# Substitutions in a minibinder against a Pseudomonas DUF7693 protein

The target was a DUF7693 domain-containing protein from Pseudomonas.

Target sequence: MSAAPLSSRETCQLFRDIALGIRTLRNLDETPWADALGATMVVGADGWIITLRIHEDGRFHCERCESLDGRVYAFDSSQRYGTDPIELLSTWELARLATLLGEM

Starting minibinder: SDPAKIRAAYRAAKPIFAEFAGGSDEDNHYYATSALVFLLDLRRAGVFDRGVVKRQLKRHLRELDGLDPRVVTDELADRLLDAFARVVQ

Here is the predicted structure of the unmutated complex.
């Protein structure tokens, strides 16, 4: 029996909690933002594990997110708009996340 | 904004949604964090007039998944704005 997948809504809520400071972001692979352009960055928040794909222009999306209970969100590039939780975030949330990531 | 003040506003807003919406803890967490982010976004955009903010907050809340738009009253909005005002003080 496989676990139910994480939805993009659940994953979006995690990013909102991080942006608000309710959950604390940690850099798990110690790769600074500048070195992650065109690659991935692995970050954590309260035991959740998040893999971010960082595009060469500085945009990012959630490649994968694993919850504490082992449920997984995985980005599917064949999907239409609305499956990337980063695209669901407000301007304030995105700006805040970019600041937090840039300090890593 | 100060993370401690944001956390305090979240703690004040969540039981307000529990009172008006009666949802699960998970639902009320979603409603409270959505309201906070929206208000922070309005402040960042330079929108400070309470009447304008209240109208826009009510519109935003009526669009949230799972929140009955009929509970989005002036009383709910005023309670939330009072909680948020303490964050900026």
């Amino acid at each position: 029996m496989s676990a139910a997948p994480l939805s993009s809504r659940e994953t979006c809520q995690l990013f909102r909690d991080i942006a608000l400071g309710i959950r604390t972001l940690r850099n798990l692979d110690e790769t600074p933002w500048a070195d992650a352009l065109g690659a991935t960055m692995v970050v954590g928040a309260d035991g959740w594990i998040i893999t971010l794909r960082i595009h060469e222009d500085g945009r990012f999306h959630c490649e994968r997110c694993e919850s504490l209970d082992g449920r997984v969100y995985a980005f599917d590039s064949s999907q239409r708009y609305g499956t990337d939780p980063i695209e669901l975030l407000s301007t304030w949330e995105l700006a805040r996340l970019a600041t937090l990531l840039g300090e890593m | 904004s100060d993370p401690a003040k944001i956390r305090a506003a979240y703690r004040a807003a969540k039981p307000i949604f529990a009172e008006f919406a009666g949802g699960s803890d998970e639902d009320n967490h979603y409603y409270a964090t959505s309201a906070l982010v929206f208000l922070l976004d309005l402040r960042r955009a330079g929108v400070f007039d309470r009447g304008v903010v209240k109208r826009q907050l009510k519109r935003h809340l009526r669009e949230l998944d799972g929140l009955d738009p009929r509970v989005v009253t002036d009383e709910l909005a005023d309670r939330l704005l009072d909680a948020f005002a303490r964050v900026v003080q």

All structures and binding outcomes described here were predicted by computation, and none was measured at the bench.

## L40H

L40H, in the binder's second helix, lowered predicted affinity sharply relative to the starting design, which was the initial reference. The leucine had rested against target W92, whereas the mutant could not be placed reliably on the target. Histidine is much more polar and probably made a poor partner for the indole ring.

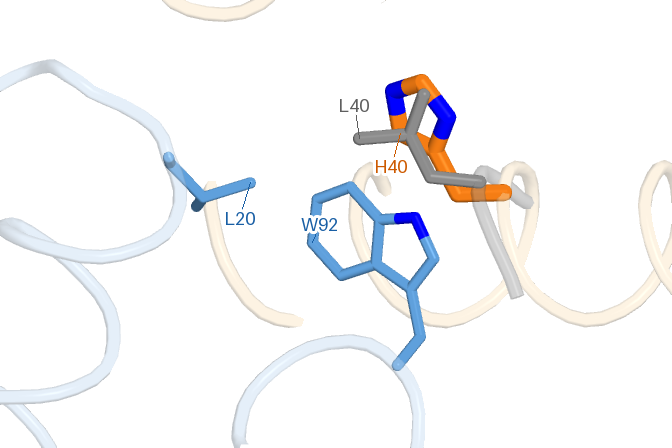
L40H beside target L20 and W92, with the old side chain in gray, the new one in orange and target residues in blue. Each close-up shows one of several predicted models, with close polar atoms joined by dashes; the text follows the consensus of the predictions, so the two can differ.

## T33M

With T33M, also in helix 2, computed binding went down steeply. The threonine had hydrogen-bonded to target Q13 while fitting against R16 and L20. No dependable complex emerged with methionine, which lacks the hydroxyl and may have been too long for the space.

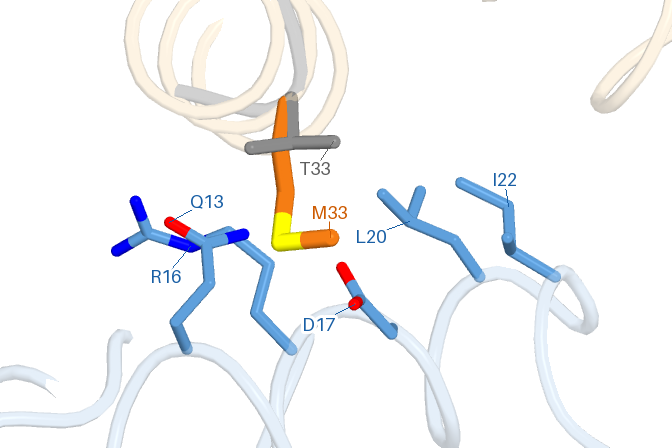
T33M laid onto the reference pose, among target Q13, R16, D17, L20 and I22.

## L36I

The helix 2 mutant L36I was predicted to bind far more weakly. The original leucine had touched target L20, and with isoleucine the binding mode became uncertain. The two side chains are isomers, so the likely issue was shape: isoleucine branches next to the backbone and has fewer comfortable orientations in a helix.

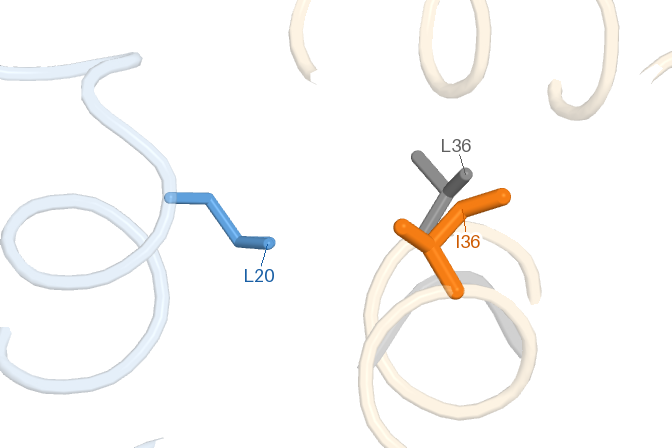
L36I next to target L20.

## Y10R

Predicted affinity fell a long way with Y10R in helix 1. The tyrosine had lain against I22 in a target loop, and the mutant gave no trustworthy arrangement of the two chains. A flexible, charged arginine was presumably a poor replacement for a ring covering that hydrophobic side chain.

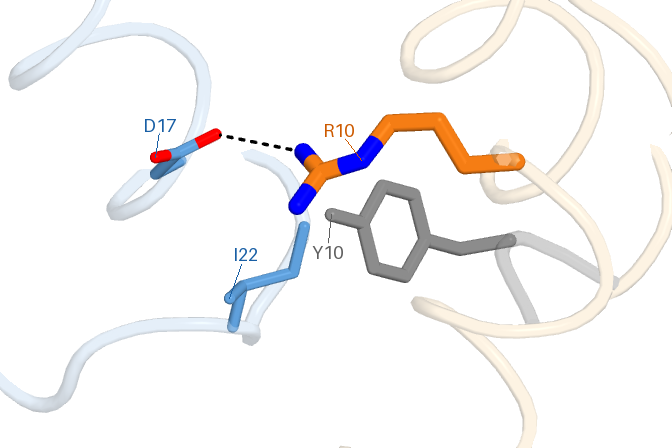
Y10R with target D17 and I22.

## L39V

L39V, in helix 2, raised predicted affinity greatly, and this mutant became the reference. Neither leucine nor valine kept a steady contact with the target, so the contacts did not explain the gain. The smaller residue may have altered the binder's own packing and thus the presentation of its neighbors L36 and L40.

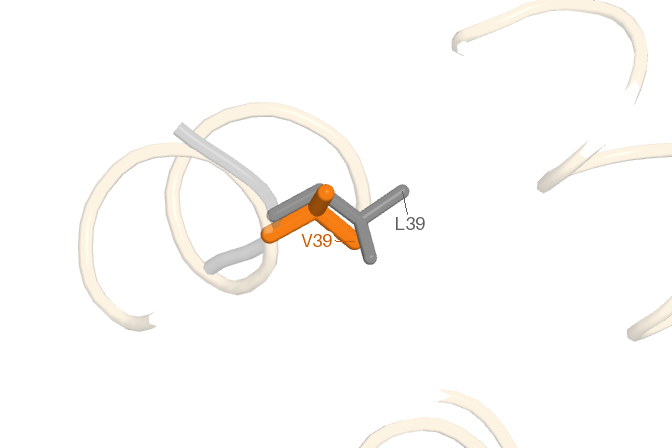
L39V, with no target residue near enough to be drawn.

## D65E

Adding the loop substitution D65E to the L39V reference left computed binding essentially unchanged. Aspartate had only grazed target R9, while the longer glutamate formed a salt bridge with it. Such a pair can cost about as much in desolvation and lost mobility as it returns, which may have happened here. D65 was retained.

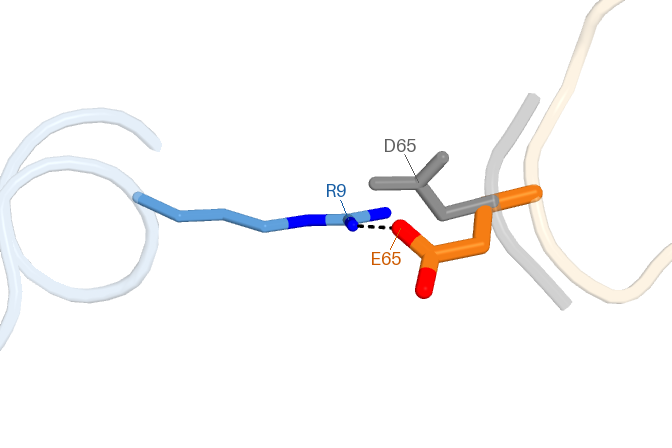
D65E and target R9.

## V37H

V37H, in helix 2, was far inferior to the reference by the score. The valine had nestled among target R16, L20 and E93, and the histidine mutant had no convincing placement. A larger, polar ring probably could not fit between those side chains.

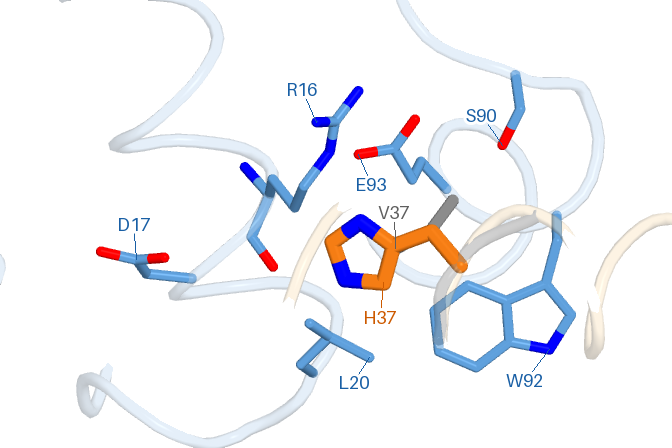
V37H superimposed on the reference pose, with target residues including R16, L20, W92 and E93.

## Y30L

Computed binding went down markedly with Y30L in helix 2. In the reference the tyrosine had only brushed target Q13 and R16, and leucine actually settled against Q13. Elsewhere, however, binder H29 lost its packing with Q13, binder S34 its hydrogen bond to R16, and binder D41 its packing with target W92, although D41 gained a hydrogen bond to target S90. The tyrosine seemed to matter more for seating the whole helix than for its own contacts.

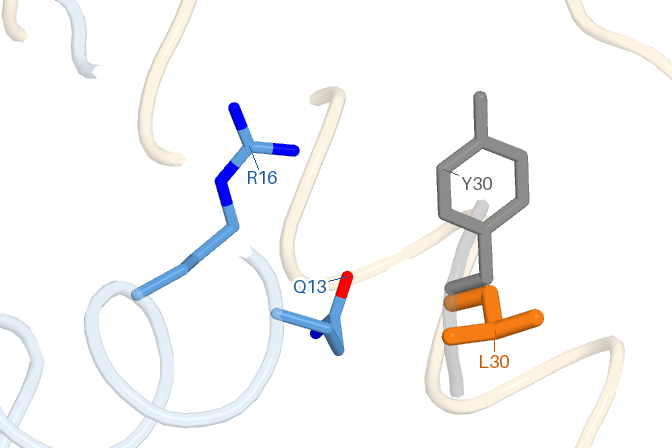
Y30L near target Q13 and R16.

## R44E

The charge reversal R44E, in helix 2, made little difference to predicted affinity and was not kept. Arginine had leaned on target T91 and W92, whereas glutamate scarcely reached W92. This suggested that the positive charge was dispensable and that the arginine contributed little on balance.

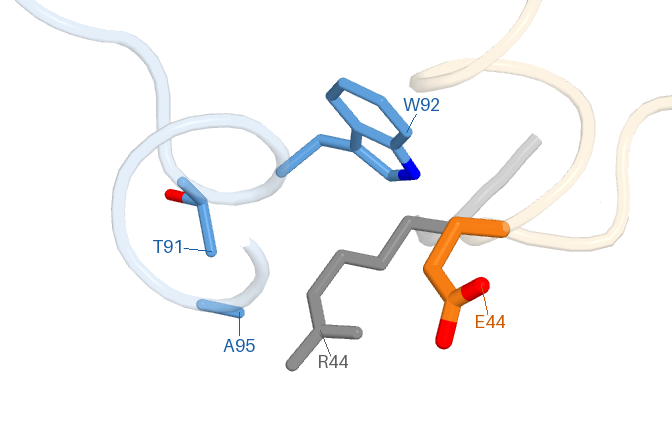
R44E with target T91, W92 and A95.

## T33Y

Predicted affinity was much lower for T33Y. Threonine's hydrogen bond to target Q13 and its fit against R16 and L20 gave way to an unreliable model of the complex. Tyrosine also has a hydroxyl, but carries it at the far end of a bulky ring. Together with T33M, this pointed to a site with room for only a small residue.

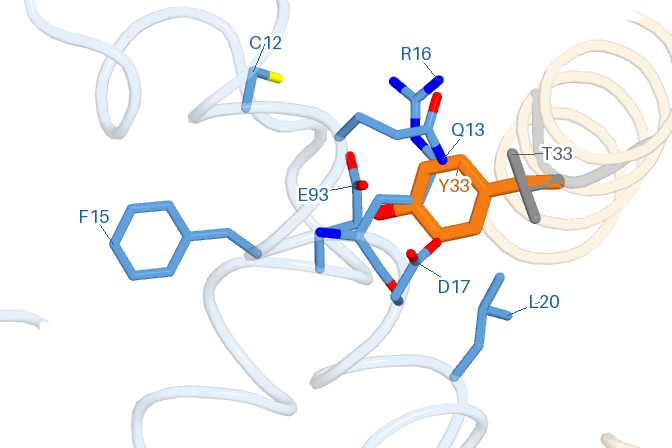
T33Y laid onto the reference pose, with target residues including Q13, R16, D17 and L20.

## D41Y

D41Y, in helix 2, brought a large fall in predicted affinity. The aspartate had sat against target S90 and W92 and hydrogen-bonded to the backbone of T91 and W92; the mutant's position on the target was uncertain. A short carboxylate is well suited to the free backbone NH groups at the start of a helix, and tyrosine probably could not supply that cap.

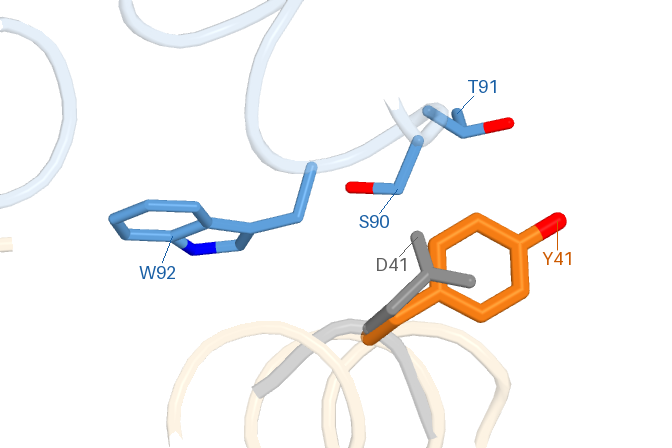
D41Y superimposed on the reference pose, beside target S90, T91 and W92.

## L40P

The L40P mutant was predicted to bind much more weakly than the reference. Where leucine had met target W92, proline yielded no credible bound structure. It has less reach and lacks the backbone NH needed for helical hydrogen bonding, so it may have disturbed both the contact and helix 2 itself.

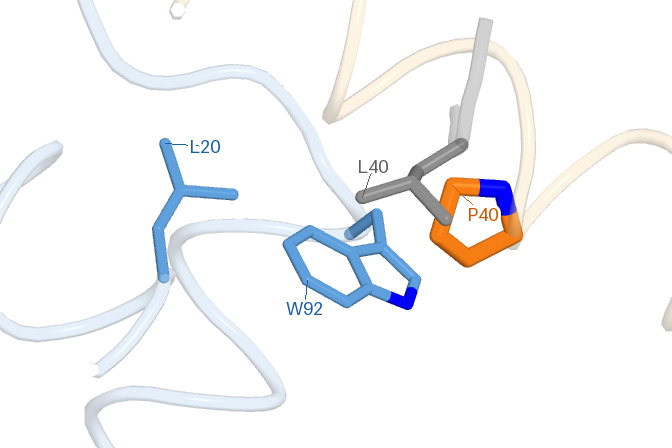
L40P with target L20 and W92.

## V37T

With V37T, computed binding went down. Threonine, close to valine in shape, preserved the contacts with target R16, L20 and E93, and added packing with W92 and a hydrogen bond to E93. Meanwhile binder H29 and R44 lost touch with target I22 and T91, respectively, and binder S34 lost its hydrogen bond to R16. The new interactions apparently did not repay those losses or the cost of burying a hydroxyl.

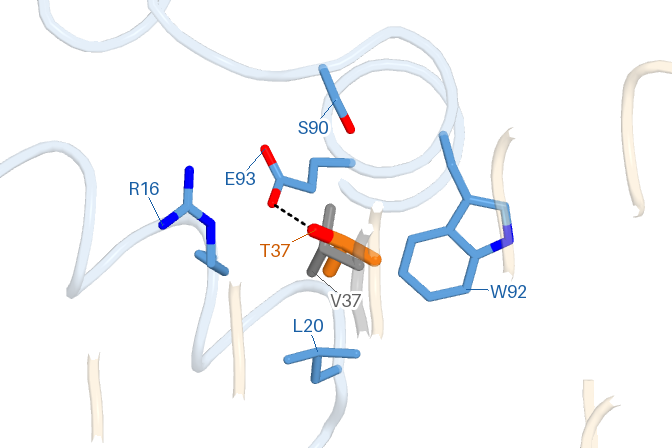
V37T among target R16, L20, S90, W92 and E93.

## Q56E

Predicted affinity rose with Q56E in helix 3, making L39V+Q56E the reference. Neither glutamine nor glutamate engaged the target consistently, so no direct contact accounted for the result. An electrostatic effect within the binder was possible, since several lysines and arginines lay nearby in its sequence.

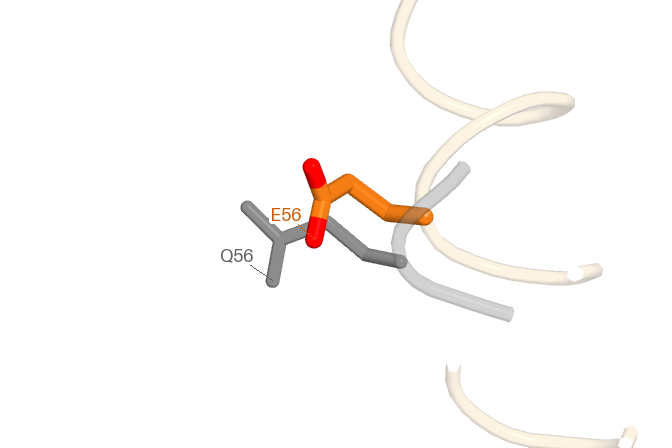
Q56E, with no target residue close enough to appear.

## R44M

The R44M mutant was predicted to bind more tightly, and the substitution joined L39V+Q56E in the reference. Methionine lay against target T91 and W92, just as arginine had. The likely advantage was a flexible, nonpolar chain that could cover this surface without bringing a charge along. That reading also fitted R44E, which had exchanged one charge for another without benefit.

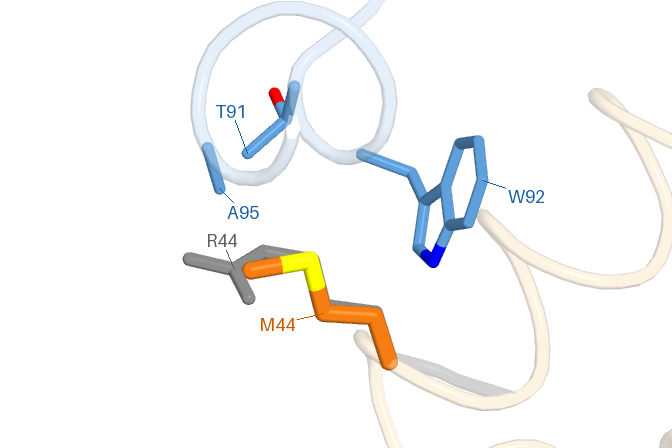
R44M beside target T91, W92 and A95.

## L40V

By the score, L40V was far inferior to this reference. Valine still touched target W92, but binder D41 lost its hydrogen bond to the W92 backbone while gaining one to target S90, and binder M44 came away from target T91. The shorter, β-branched side chain may have kept its contact only by shifting this part of the helix.

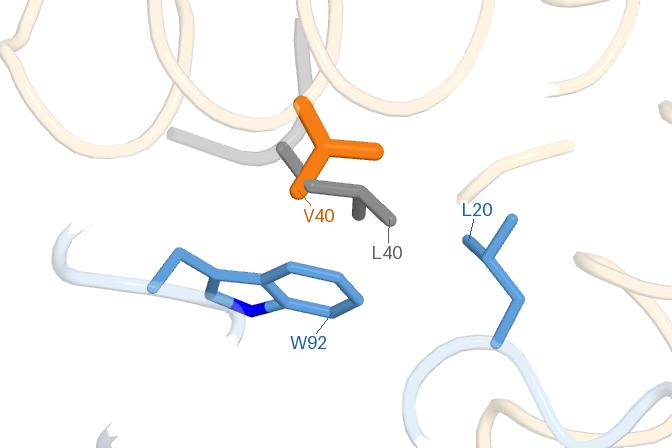
L40V near target L20 and W92.

## L40F

Predicted affinity held about level with L40F, which was not carried forward. Phenylalanine maintained leucine's contact with target W92 and also reached L20. Binder V37 gained contact with W92 and binder D41 a hydrogen bond to target S90, while binder I6 lost its contact with W92. A larger hydrophobic residue thus seemed acceptable, redistributing the packing for no net gain.

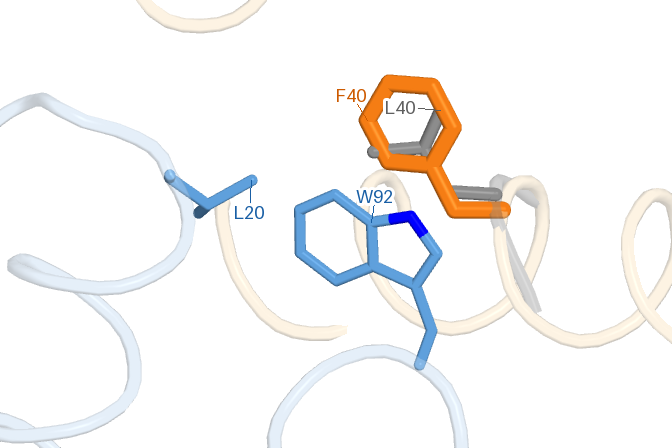
L40F beside target L20 and W92.

## L39V+Q56E+R44M

The best design of the series was L39V+Q56E+R44M, with a predicted affinity far higher than that of the start.

Final sequence: SDPAKIRAAYRAAKPIFAEFAGGSDEDNHYYATSALVFVLDLRMAGVFDRGVVKRELKRHLRELDGLDPRVVTDELADRLLDAFARVVQ

Its interface was modelled with confidence. Binder helix 2 ran across target Q13, R16, D17 and L20 to T91, W92 and E93. From helix 1, I6 met target L20 and W92, R7 met G21, and Y10 met I22. Binder D65 formed a salt bridge with target R9 even without being lengthened to glutamate.

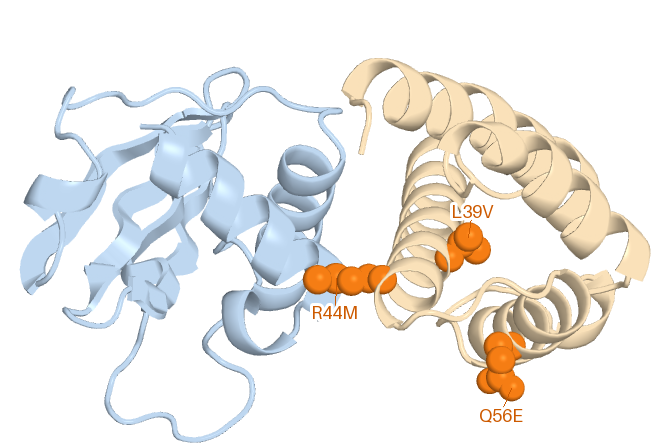
The final complex, with the target in pale blue, the binder in pale orange and side chains that differ from the start as orange spheres.

## What the predictions favored

The predictions favored a binder that covered target L20, I22 and W92 with closely fitted, largely nonpolar side chains. On the binder, that meant tyrosine at 10, leucine at 36, valine at 37, leucine or phenylalanine at 40, and methionine in preference to a charged residue at 44. Short polar residues appeared to anchor this packing, with T33 bonding to target Q13 and D41 to the backbone of target W92. Binder H29 and S34 added hydrogen bonds to target D17 and R16, though neither was varied. Tyrosine at 30, valine at 39 and glutamate at 56 were preferred despite little or no direct contact.

The changes to avoid, as computed, were extra bulk at binder positions 33, 37 and 41, polar side chains at 37 and 40, β-branching at 36 and 40, proline at 40, and replacement of the rings at 10 and 30 by arginine and leucine, respectively.